# Sequential Substitution of a Nanobody Against a HicB-like Antitoxin Domain

The target is a HicB-like antitoxin domain from Lactobacillales; antitoxins of this family neutralise a partner toxin. The binder is a nanobody of 112 residues, numbered sequentially along the chain. Every structure and every outcome below is computed, not measured, so any statement about binding is a prediction.

Target sequence: MVIYYAVFNFAEDGINVVFPDLDNAATFGENMHEALYMAKDLLAGWLINAEDEKEAFPVPSDHLSIPVAPEDLLIPIEIDLAFYRKKFNSKPIKKTLTIPSYLNDLGNEAKINFSATLTEALKEKLEV

Starting nanobody sequence: EVQLVESGGGLVQAGGSLRLSCVASGIIIDDDYLAWYRQPPGNERDWVATIYEDRTGYADSVKGRFTVSRDNAKNTLYLQMNSLEPEDTATYYCWDLRNRIWGQGTLVTVSS

Backbone model:
């Protein structure tokens, strides 16, 4: 588990997220839930790349050393790197399932990508 | 080898427009975190815009004037800059955030 502070800047169209310790790397979300998800994703990607390049992680600043405007929030972003490394490196596998035949028929008529639909539903249910 | 190469910078009058390009080689930029940053003379690098999948985010100072986009077929990131102001003078860098790779930068000078 690692923690880095991010500055959340609230705009009319969403939330901008900046990591001062990651060379001001920035992301965004339409709301707090998405901004937190995107912040964790960016932080994980940054640190995993640094680890793969055999570079030291930036030293995390404490909350007192990061300047924050009055309307901004300073939010600690905690991630499990082992989890994110699995998430980023996972390869597709085959899984044999059964579904009701009427959904199979309707899905084929609508040209639904069953694998993509299942993946999306699982991500939502698992909150990943 | 992975490279990002910016182009399209130059001298422009205030109120003018420029379009910056960033061509990636050695990686496919589809669905990656790609961003534009700028470094004004004598200052630190500031975030300008980020694109991830079909979503975009902008710094408050450029909203409504700048547009980030990408063309996956050309493996190219773009920054359309309109209504340029002298405060937009900076070296502009494209950045692949996950791979932590910078381009060499392209200079934009906006004269009053």
């Amino acid at each position: 588990m690692v923690i880095y502070y991010a500055v959340f800047n609230f705009a009319e169209d969403g939330i901008n997220v900046v990591f001062p310790d990651l060379d001001n790397a920035a992301t965004f979300g339409e709301n707090m839930h998405e901004a937190l998800y995107m912040a964790k994703d960016l932080l994980a990607g940054w640190l995993i790349n640094a680890e793969d390049e055999k570079e030291a992680f930036p030293v995390p600043s404490d909350h007192l050393s990061i300047p924050v405007a009055p309307e901004d929030l300073l939010i600690p972003i905690e991630i499990d790197l082992a989890f994110y490394r699995k998430k980023f490196n996972s390869k597709p596998i085959k899984k044999t399932l059964t579904i009701p035949s009427y959904l199979n028929d309707l899905g084929n008529e609508a040209k639904i990508n069953f694998s993509a639909t299942l993946t999306e539903a699982l991500k939502e249910k698992l909150e990943v | 080898e992975v490279q990002l190469v910016e182009s399209g910078g130059g001298l422009v009058q205030a109120g003018g427009s420029l379009r910056l390009s960033c061509v990636a080689s050695g990686i496919i930029i589809d669905d990656d975190y790609l961003a534009w940053y700028r470094q004004p003379p004598g200052n630190e690098r500031d975030w300008v815009a980020t694109i991830y999948e079909d979503r975009t985010g902008y710094a408050d100072s450029v909203k409504g004037r700048f547009t980030v986009s990408r063309d996956n077929a050309k493996n190219t990131l773009y920054l359309q800059m309109n209504s340029l102001e002298p405060e937009d003078t900076a070296t502009y860098y494209c950045w692949d955030l996950r791979n932590r790779i910078w381009g060499q930068g392209t200079l934009v000078t906006v004269s009053s």

The starting design sits across a target helix, which presents M38, D41, L42, G45, W46, N49 and A50, and a neighbouring strand region around N24 to F28. In CDR1, the binder's Y33 packs on the target's M38 and hydrogen-bonds to D41. In CDR2, T50 hydrogen-bonds to the backbone of A26, Y52 packs on M38, and R55 packs on F28 and pairs with E34. CDR3 supplies W95, which lies against D23, A25 and W46; L97, against A25 and L42; R98, paired with D41; and R100, which packs on W46, N49 and A50, hydrogen-bonds to N49 and forms a salt bridge with E55. From the framework, Y37 and W47 meet the strands, and K63 pairs with D13.

1. With the starting design as the baseline, T56V + N99R raises predicted affinity for the target. Position 56, in CDR2, makes only slight contact with the target's F28 before and after the change, and position 99, in CDR3, has an equally slight contact with N49. The one clear gain is elsewhere: the binder's R98 now also hydrogen-bonds to the backbone of D41. That bond may contribute, but the contacts do not separate the two substitutions. Both enter the working design.

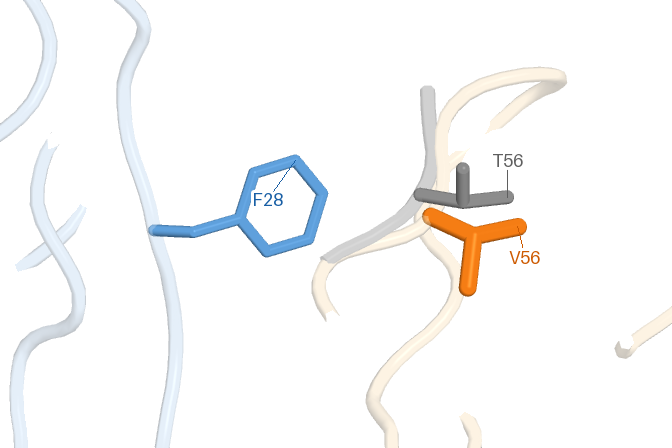
Close-up of T56V, with the old side chain gray, the new one orange and the target's F28 blue. In every panel, a dashed line is a polar contact in that particular model; the discussion ignores those that don't recur across predictions.

2. R55H + R100Y in the binder, compared with the working design, produces far looser predicted binding. R55 packs on the target's F28 and pairs with E34; R100 packs on W46, N49 and A50, hydrogen-bonds to N49 and pairs with E55. The model does not place the variant reliably, so no replacement contacts can be read. Tyrosine carries no positive charge to offer E55, and histidine is largely neutral, so lost charge pairing is a plausible cause. The pair does not show which change matters more, and the working design stands.

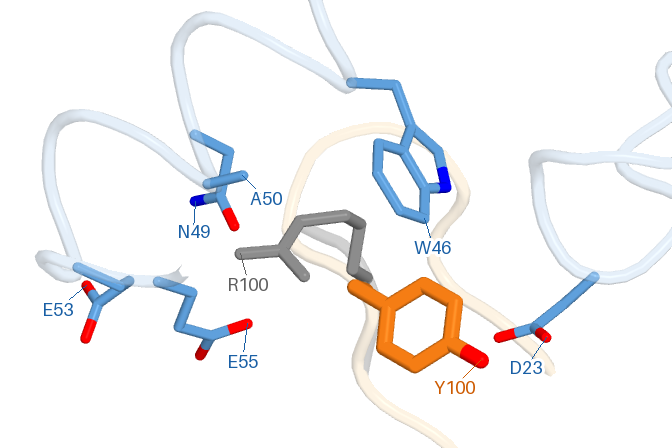
Close-up of R100Y laid onto the earlier design's pose, with the target's D23, W46, N49, A50, E53 and E55.

3. Provided R55L + Y58F + L97M is present, the binder's hold on the target is predicted to loosen greatly. R55 starts with its packing on the target's F28 and its salt bridge with E34, Y58 makes slight contact with N16, and L97 packs on L42. None of the replacements can be assigned a dependable contact. Leucine cannot pair with E34, which may be part of the cost, but three simultaneous changes leave the cause open. None is kept.

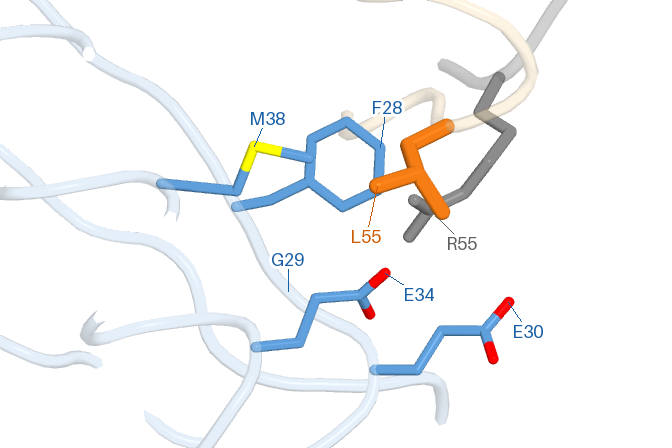
Close-up of R55L, with the target's F28, G29, E30, E34 and M38.

4. With the working design as the baseline, Y33M raises predicted affinity for the target. In CDR1, Y33 packs on the target's M38 and L42 and hydrogen-bonds to D41; M33 keeps only the packing on L42. Elsewhere, T50 gains packing on T27 and W95 on W46, while R98 loses its hydrogen bond to the backbone of D41. A nonpolar side chain probably suits L42 well enough to offset the lost polar contact. M33 is carried forward.

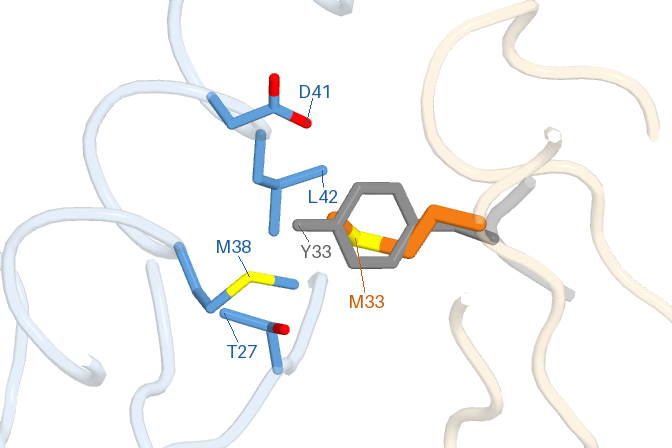
Close-up of Y33M, with the target's T27, M38, D41 and L42.

5. R98K in the binder, compared with the working design, produces tighter predicted binding. In CDR3, R98 forms a salt bridge with the target's D41 and packs on G45. K98 keeps both contacts and adds packing on D41 and L42. Lysine retains the positive charge that D41 calls for, and its nonpolar chain likely accounts for the added contact with L42. K98 joins the working design.

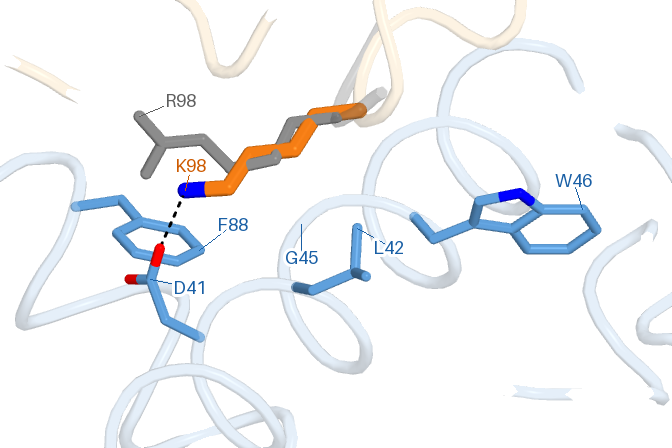
Close-up of R98K, with the target's D41, L42, G45, W46 and F88.

6. Provided Y52F is present, the binder's hold on the target is predicted to stay about the same. Y52, in CDR2, packs on the target's M38, and F52 does likewise. The substitution removes only a hydroxyl group, which has no recorded partner on the target, so its loss presumably costs little. With no gain to justify the change, Y52 remains.

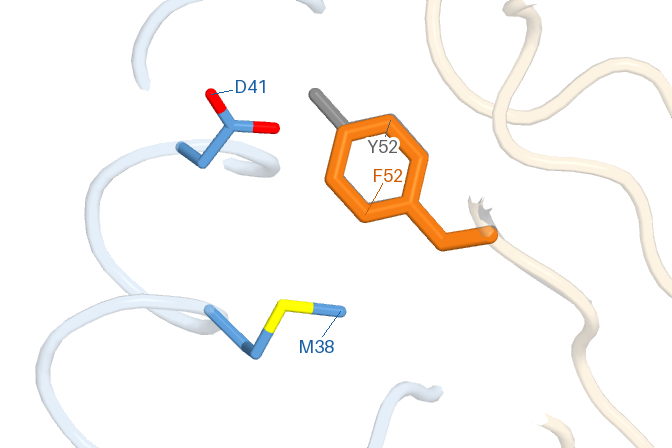
Close-up of Y52F, with the target's M38 and D41.

7. With the working design as the baseline, Y52Q + R55N + L97I raises predicted affinity for the target. Q52 still packs on the target's M38. R55, which packs on F28 and E34 and pairs with E30 and E34, gives way to N55, which only grazes F28. I97 keeps the packing on L42 but not that on A25. T50 also loses its packing on F28, and K98 its packing on L42. The list of contacts shrinks, so it does not explain the improvement, nor does it single out one substitution. All three are carried forward.

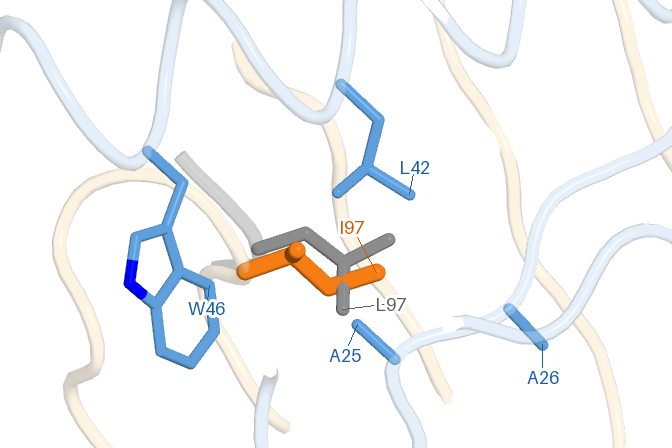
Close-up of L97I, with the target's A25, A26, L42 and W46.

8. W95Y + K98H + R100G in the binder, compared with the working design, produces far looser predicted binding. All three positions lie in CDR3. W95 packs on the target's D23, A25 and W46; K98 pairs with D41 and packs on it and on G45; R100 holds W46, N49, A50 and E55. The variant yields no trustworthy placement. Glycine has no side chain with which to replace any of arginine's contacts, a likely part of the loss, though the three effects cannot be separated. The working design is unchanged.

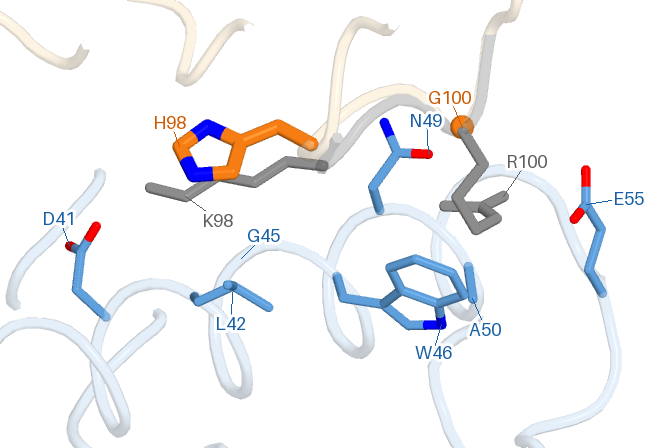
Close-up of K98H and R100G laid onto the earlier design's pose, with the target's D41, L42, G45, W46, N49, A50 and E55.

9. Provided R100Y is present, the binder's hold on the target is predicted to loosen greatly. Here the substitution stands alone. Y100 still packs on the target's W46 and gains a hydrogen bond to D23, but the contacts with N49 and A50 and the salt bridge with E55 disappear. Q52 gains a hydrogen bond to the backbone of M38; the binder's own E53 gains one to the target's Y37 but comes close to D41, which is also negative. The lost charge pairing with E55 probably outweighs these gains. R100 stays.

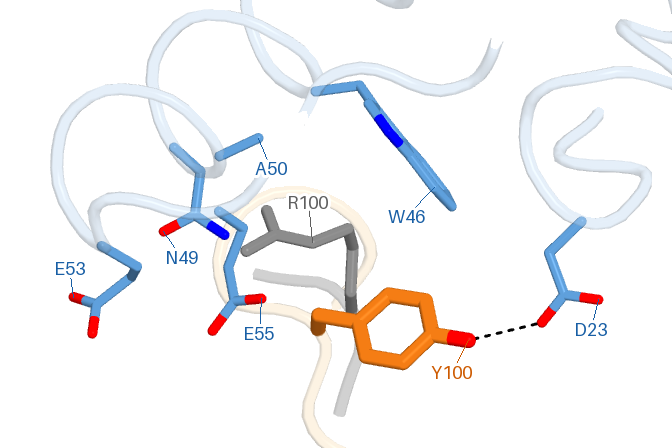
Close-up of R100Y, with the target's D23, W46, N49, A50, E53 and E55.

10. With the working design as the baseline, N55M keeps predicted affinity for the target about level. N55 only grazes the target's F28, whereas M55 packs on both F28 and E30. The extra contact brings no predicted benefit, perhaps because a nonpolar side chain gains little beside a charged glutamate. N55 is retained.

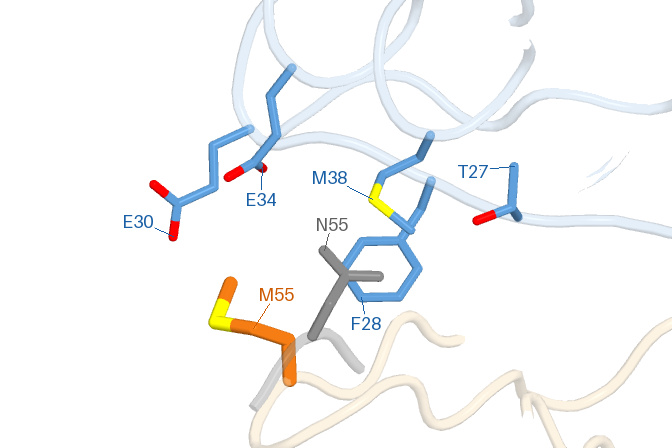
Close-up of N55M, with the target's T27, F28, E30, E34 and M38.

11. N55F + Y58W + R100Q in the binder, compared with the working design, produces far looser predicted binding. Positions 55 and 58 begin with slight contacts, to the target's F28 and N16 respectively, while R100 carries its full set with W46, N49, A50 and E55. The new side chains cannot be positioned with confidence. Glutamine is polar but uncharged, so it cannot replace the salt bridge with E55; this may explain much of the loss, although the other two changes are not excluded. None is adopted.

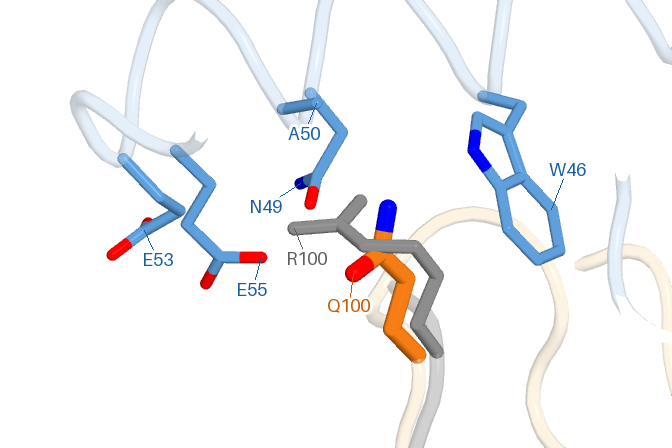
Close-up of R100Q laid onto the earlier design's pose, with the target's W46, N49, A50, E53 and E55.

12. Provided Q52K + I97L is present, the binder's hold on the target is predicted to loosen. K52 packs on the target's M38 as Q52 does, and L97 packs on A25 as well as L42. M33 also gains packing on M38, and T50 on F28. More contacts thus accompany a poorer result, and they do not explain it. One possibility is that lysine's charge is poorly matched to nonpolar M38, but the pair leaves this untested. Q52 and I97 remain.

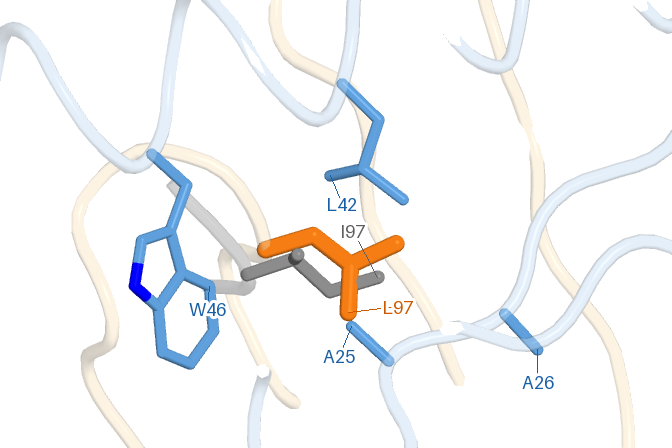
Close-up of I97L, with the target's A25, A26, L42 and W46.

13. With the working design as the baseline, M33F + R99F + R100K lowers predicted affinity for the target. F33 packs on the target's D41, L42 and G45, and F99 touches N49 as lightly as R99 does. K100 keeps the hydrogen bond to N49, the salt bridge with E55 and the packing on W46, and gains a hydrogen bond to the backbone of W46, but loses its packing on N49 and A50. The binder's E53 gains packing on, and a hydrogen bond to, the target's Y37, and Q52 a hydrogen bond to the backbone of M38. K98, however, loses its packing on D41 and its salt bridge there. That lost charge pairing is a plausible cost, but no single substitution can be blamed. The working design stands.

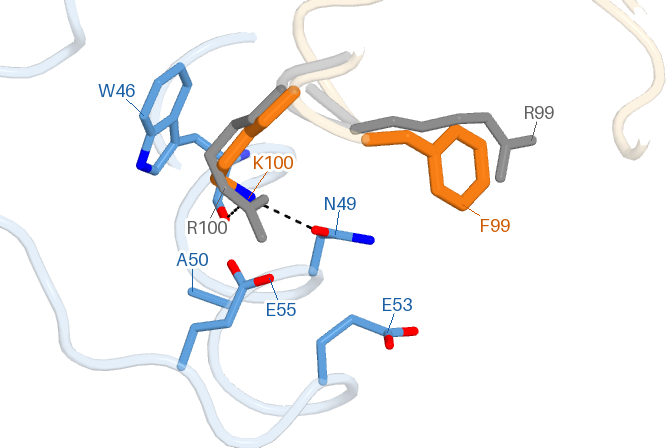
Close-up of R100K and R99F, with the target's W46, N49, A50, E53 and E55.

14. T50Y + N55L in the binder, compared with the working design, produces far looser predicted binding. T50 hydrogen-bonds to the backbone of the target's A26; Y50 replaces that bond with packing on A26, T27 and F28, and L55 packs on F28. The binder's Y37 gains packing on N24, while Q52 loses M38. Tyrosine is much larger than threonine and may disturb its surroundings, although the two substitutions are not separated. T50 and N55 are kept.

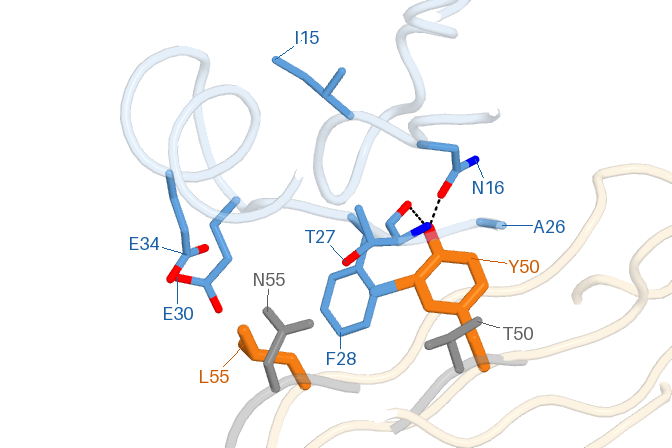
Close-up of T50Y and N55L, with the target's I15, N16, A26, T27, F28, E30 and E34.

15. Provided Q52W is present, the binder's hold on the target is predicted to stay about the same. W52 keeps the packing on the target's M38, adds F28 and E34, and hydrogen-bonds to the backbone of F28. M33 gains packing on T27, and T50 on F28. These additions earn no predicted advantage, and the contacts do not show what offsets them. Q52 remains.

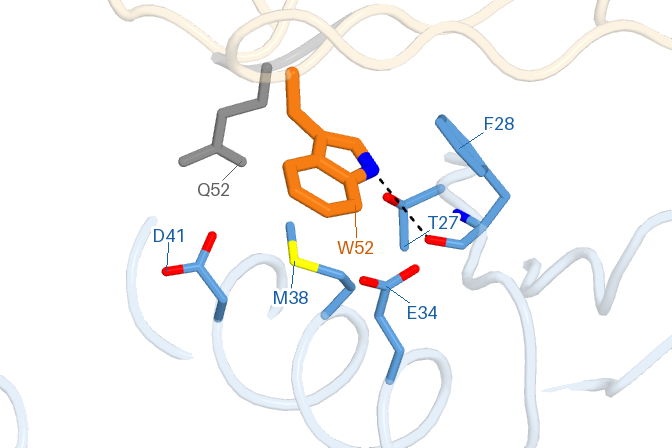
Close-up of Q52W, with the target's T27, F28, E34, M38 and D41.

16. With the working design as the baseline, N55R keeps predicted affinity for the target about level. R55 restores the arginine of the starting design, packing on the target's F28 and E30 and pairing with E34, where N55 only grazes F28. The regained salt bridge brings no predicted gain, possibly because the cost of taking the charges out of water cancels it. N55 stays.

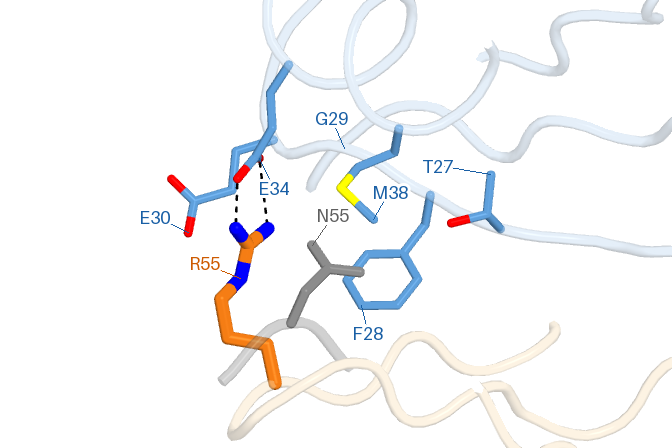
Close-up of N55R, with the target's T27, F28, G29, E30, E34 and M38.

17. R100M in the binder, compared with the working design, produces far looser predicted binding. This is again a lone change at position 100. Methionine is nonpolar and can neither pair with the target's E55 nor hydrogen-bond to N49 through its side chain as arginine does, which probably accounts for the loss. The variant's own contacts remain uncertain in the model. R100 is retained.

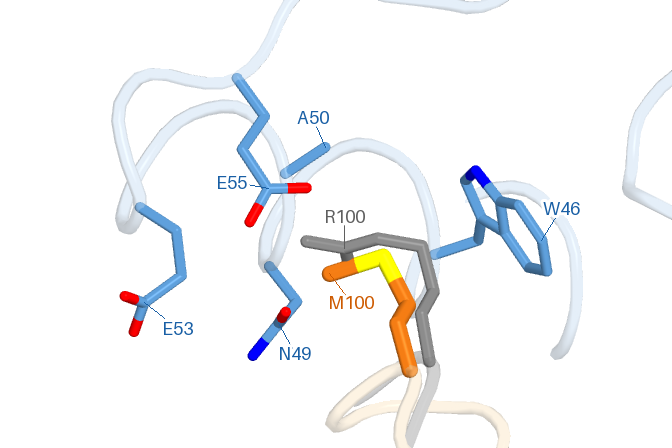
Close-up of R100M laid onto the earlier design's pose, with the target's W46, N49, A50, E53 and E55.

18. Provided R99F + R100Y is present, the binder's hold on the target is predicted to loosen greatly. R99 makes only slight contact with the target's N49, whereas R100 engages W46, N49, A50 and E55. The model gives no firm arrangement for either aromatic replacement. The loss of positive charge near E55 is again the likeliest reason, and R100Y alone is already predicted to be costly; any separate effect of R99F is unresolved. Both arginines stay.

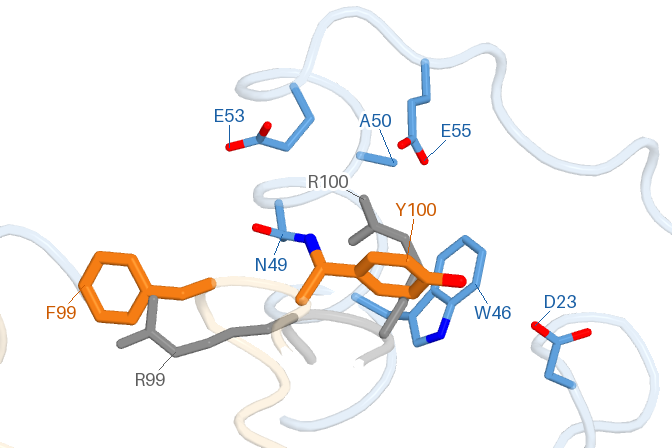
Close-up of R100Y and R99F, with the target's D23, W46, N49, A50, E53 and E55.

19. With the working design as the baseline, T50N + R100G greatly lowers predicted affinity for the target. T50 supplies the hydrogen bond to the backbone of the target's A26, and R100 the cluster of contacts with W46, N49, A50 and E55. Neither replacement has a pose that can be relied on. Glycine removes the whole arginine side chain, probably a major part of the loss, while the share due to T50N is unknown. Neither substitution is kept.

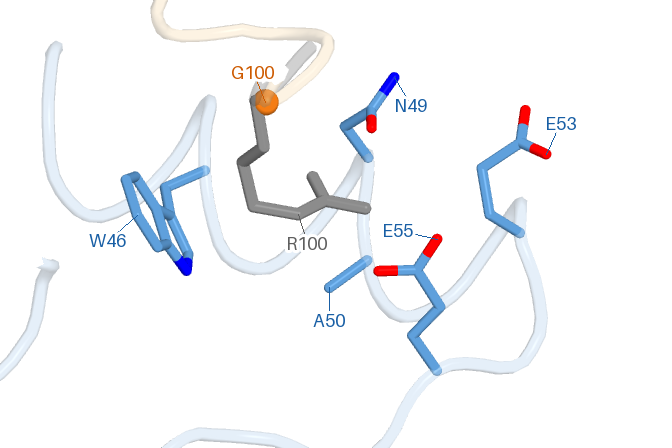
Close-up of R100G laid onto the earlier design's pose, with the target's W46, N49, A50, E53 and E55.

The best design overall is therefore the working design that emerges from the seventh variant. It carries Y33M, Y52Q, R55N, T56V, L97I, R98K and N99R, and its predicted binding is far tighter than that of the starting nanobody.

Final nanobody sequence: EVQLVESGGGLVQAGGSLRLSCVASGIIIDDDMLAWYRQPPGNERDWVATIQEDNVGYADSVKGRFTVSRDNAKNTLYLQMNSLEPEDTATYYCWDIKRRIWGQGTLVTVSS

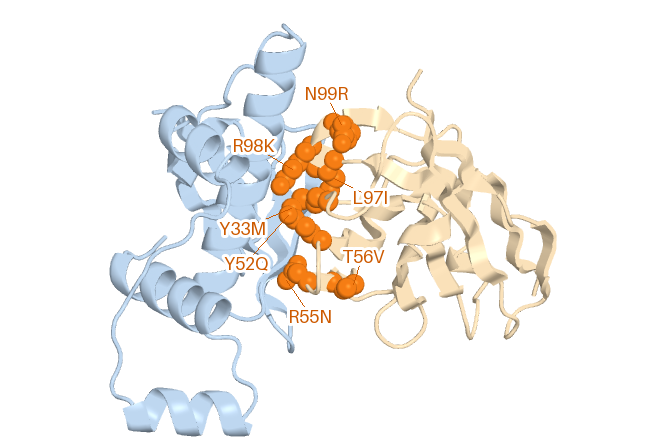
The whole final complex, with the target pale blue, the binder pale orange and the side chains that differ from the start shown as orange spheres.

What this target wants, according to the predictions, is first a positive charge at the end of the binder's CDR3. Position 100 favors arginine, which combines a salt bridge with the target's E55, a hydrogen bond to N49 and packing on W46, N49 and A50. Tyrosine and methionine are each predicted to be very costly there on their own; glycine and glutamine appear only in poor combinations, as does lysine, which keeps the charge. Position 98 also favors a positive side chain, facing D41, with lysine predicted to be better than arginine.

Around the target's L42, the predictions favor nonpolar side chains of moderate size: methionine at position 33, and isoleucine at 97, though the latter is supported only within a combination. W95 covers D23, A25 and W46, and T50 reaches the backbone of A26. Both are best left alone, with the caution that neither has been changed in isolation. The framework contacts of Y37, W47 and K63 are never varied, so they are sensible to keep but unproven.

Positions 52 and 55 are more forgiving. Phenylalanine in place of tyrosine, or tryptophan in place of glutamine, changes little at 52; asparagine, methionine and arginine are nearly equivalent at 55. Extra contacts there, even a salt bridge with E34, are not predicted to help. The main things to avoid are giving up the positive charge at 100 and judging a substitution by the number of contacts it adds.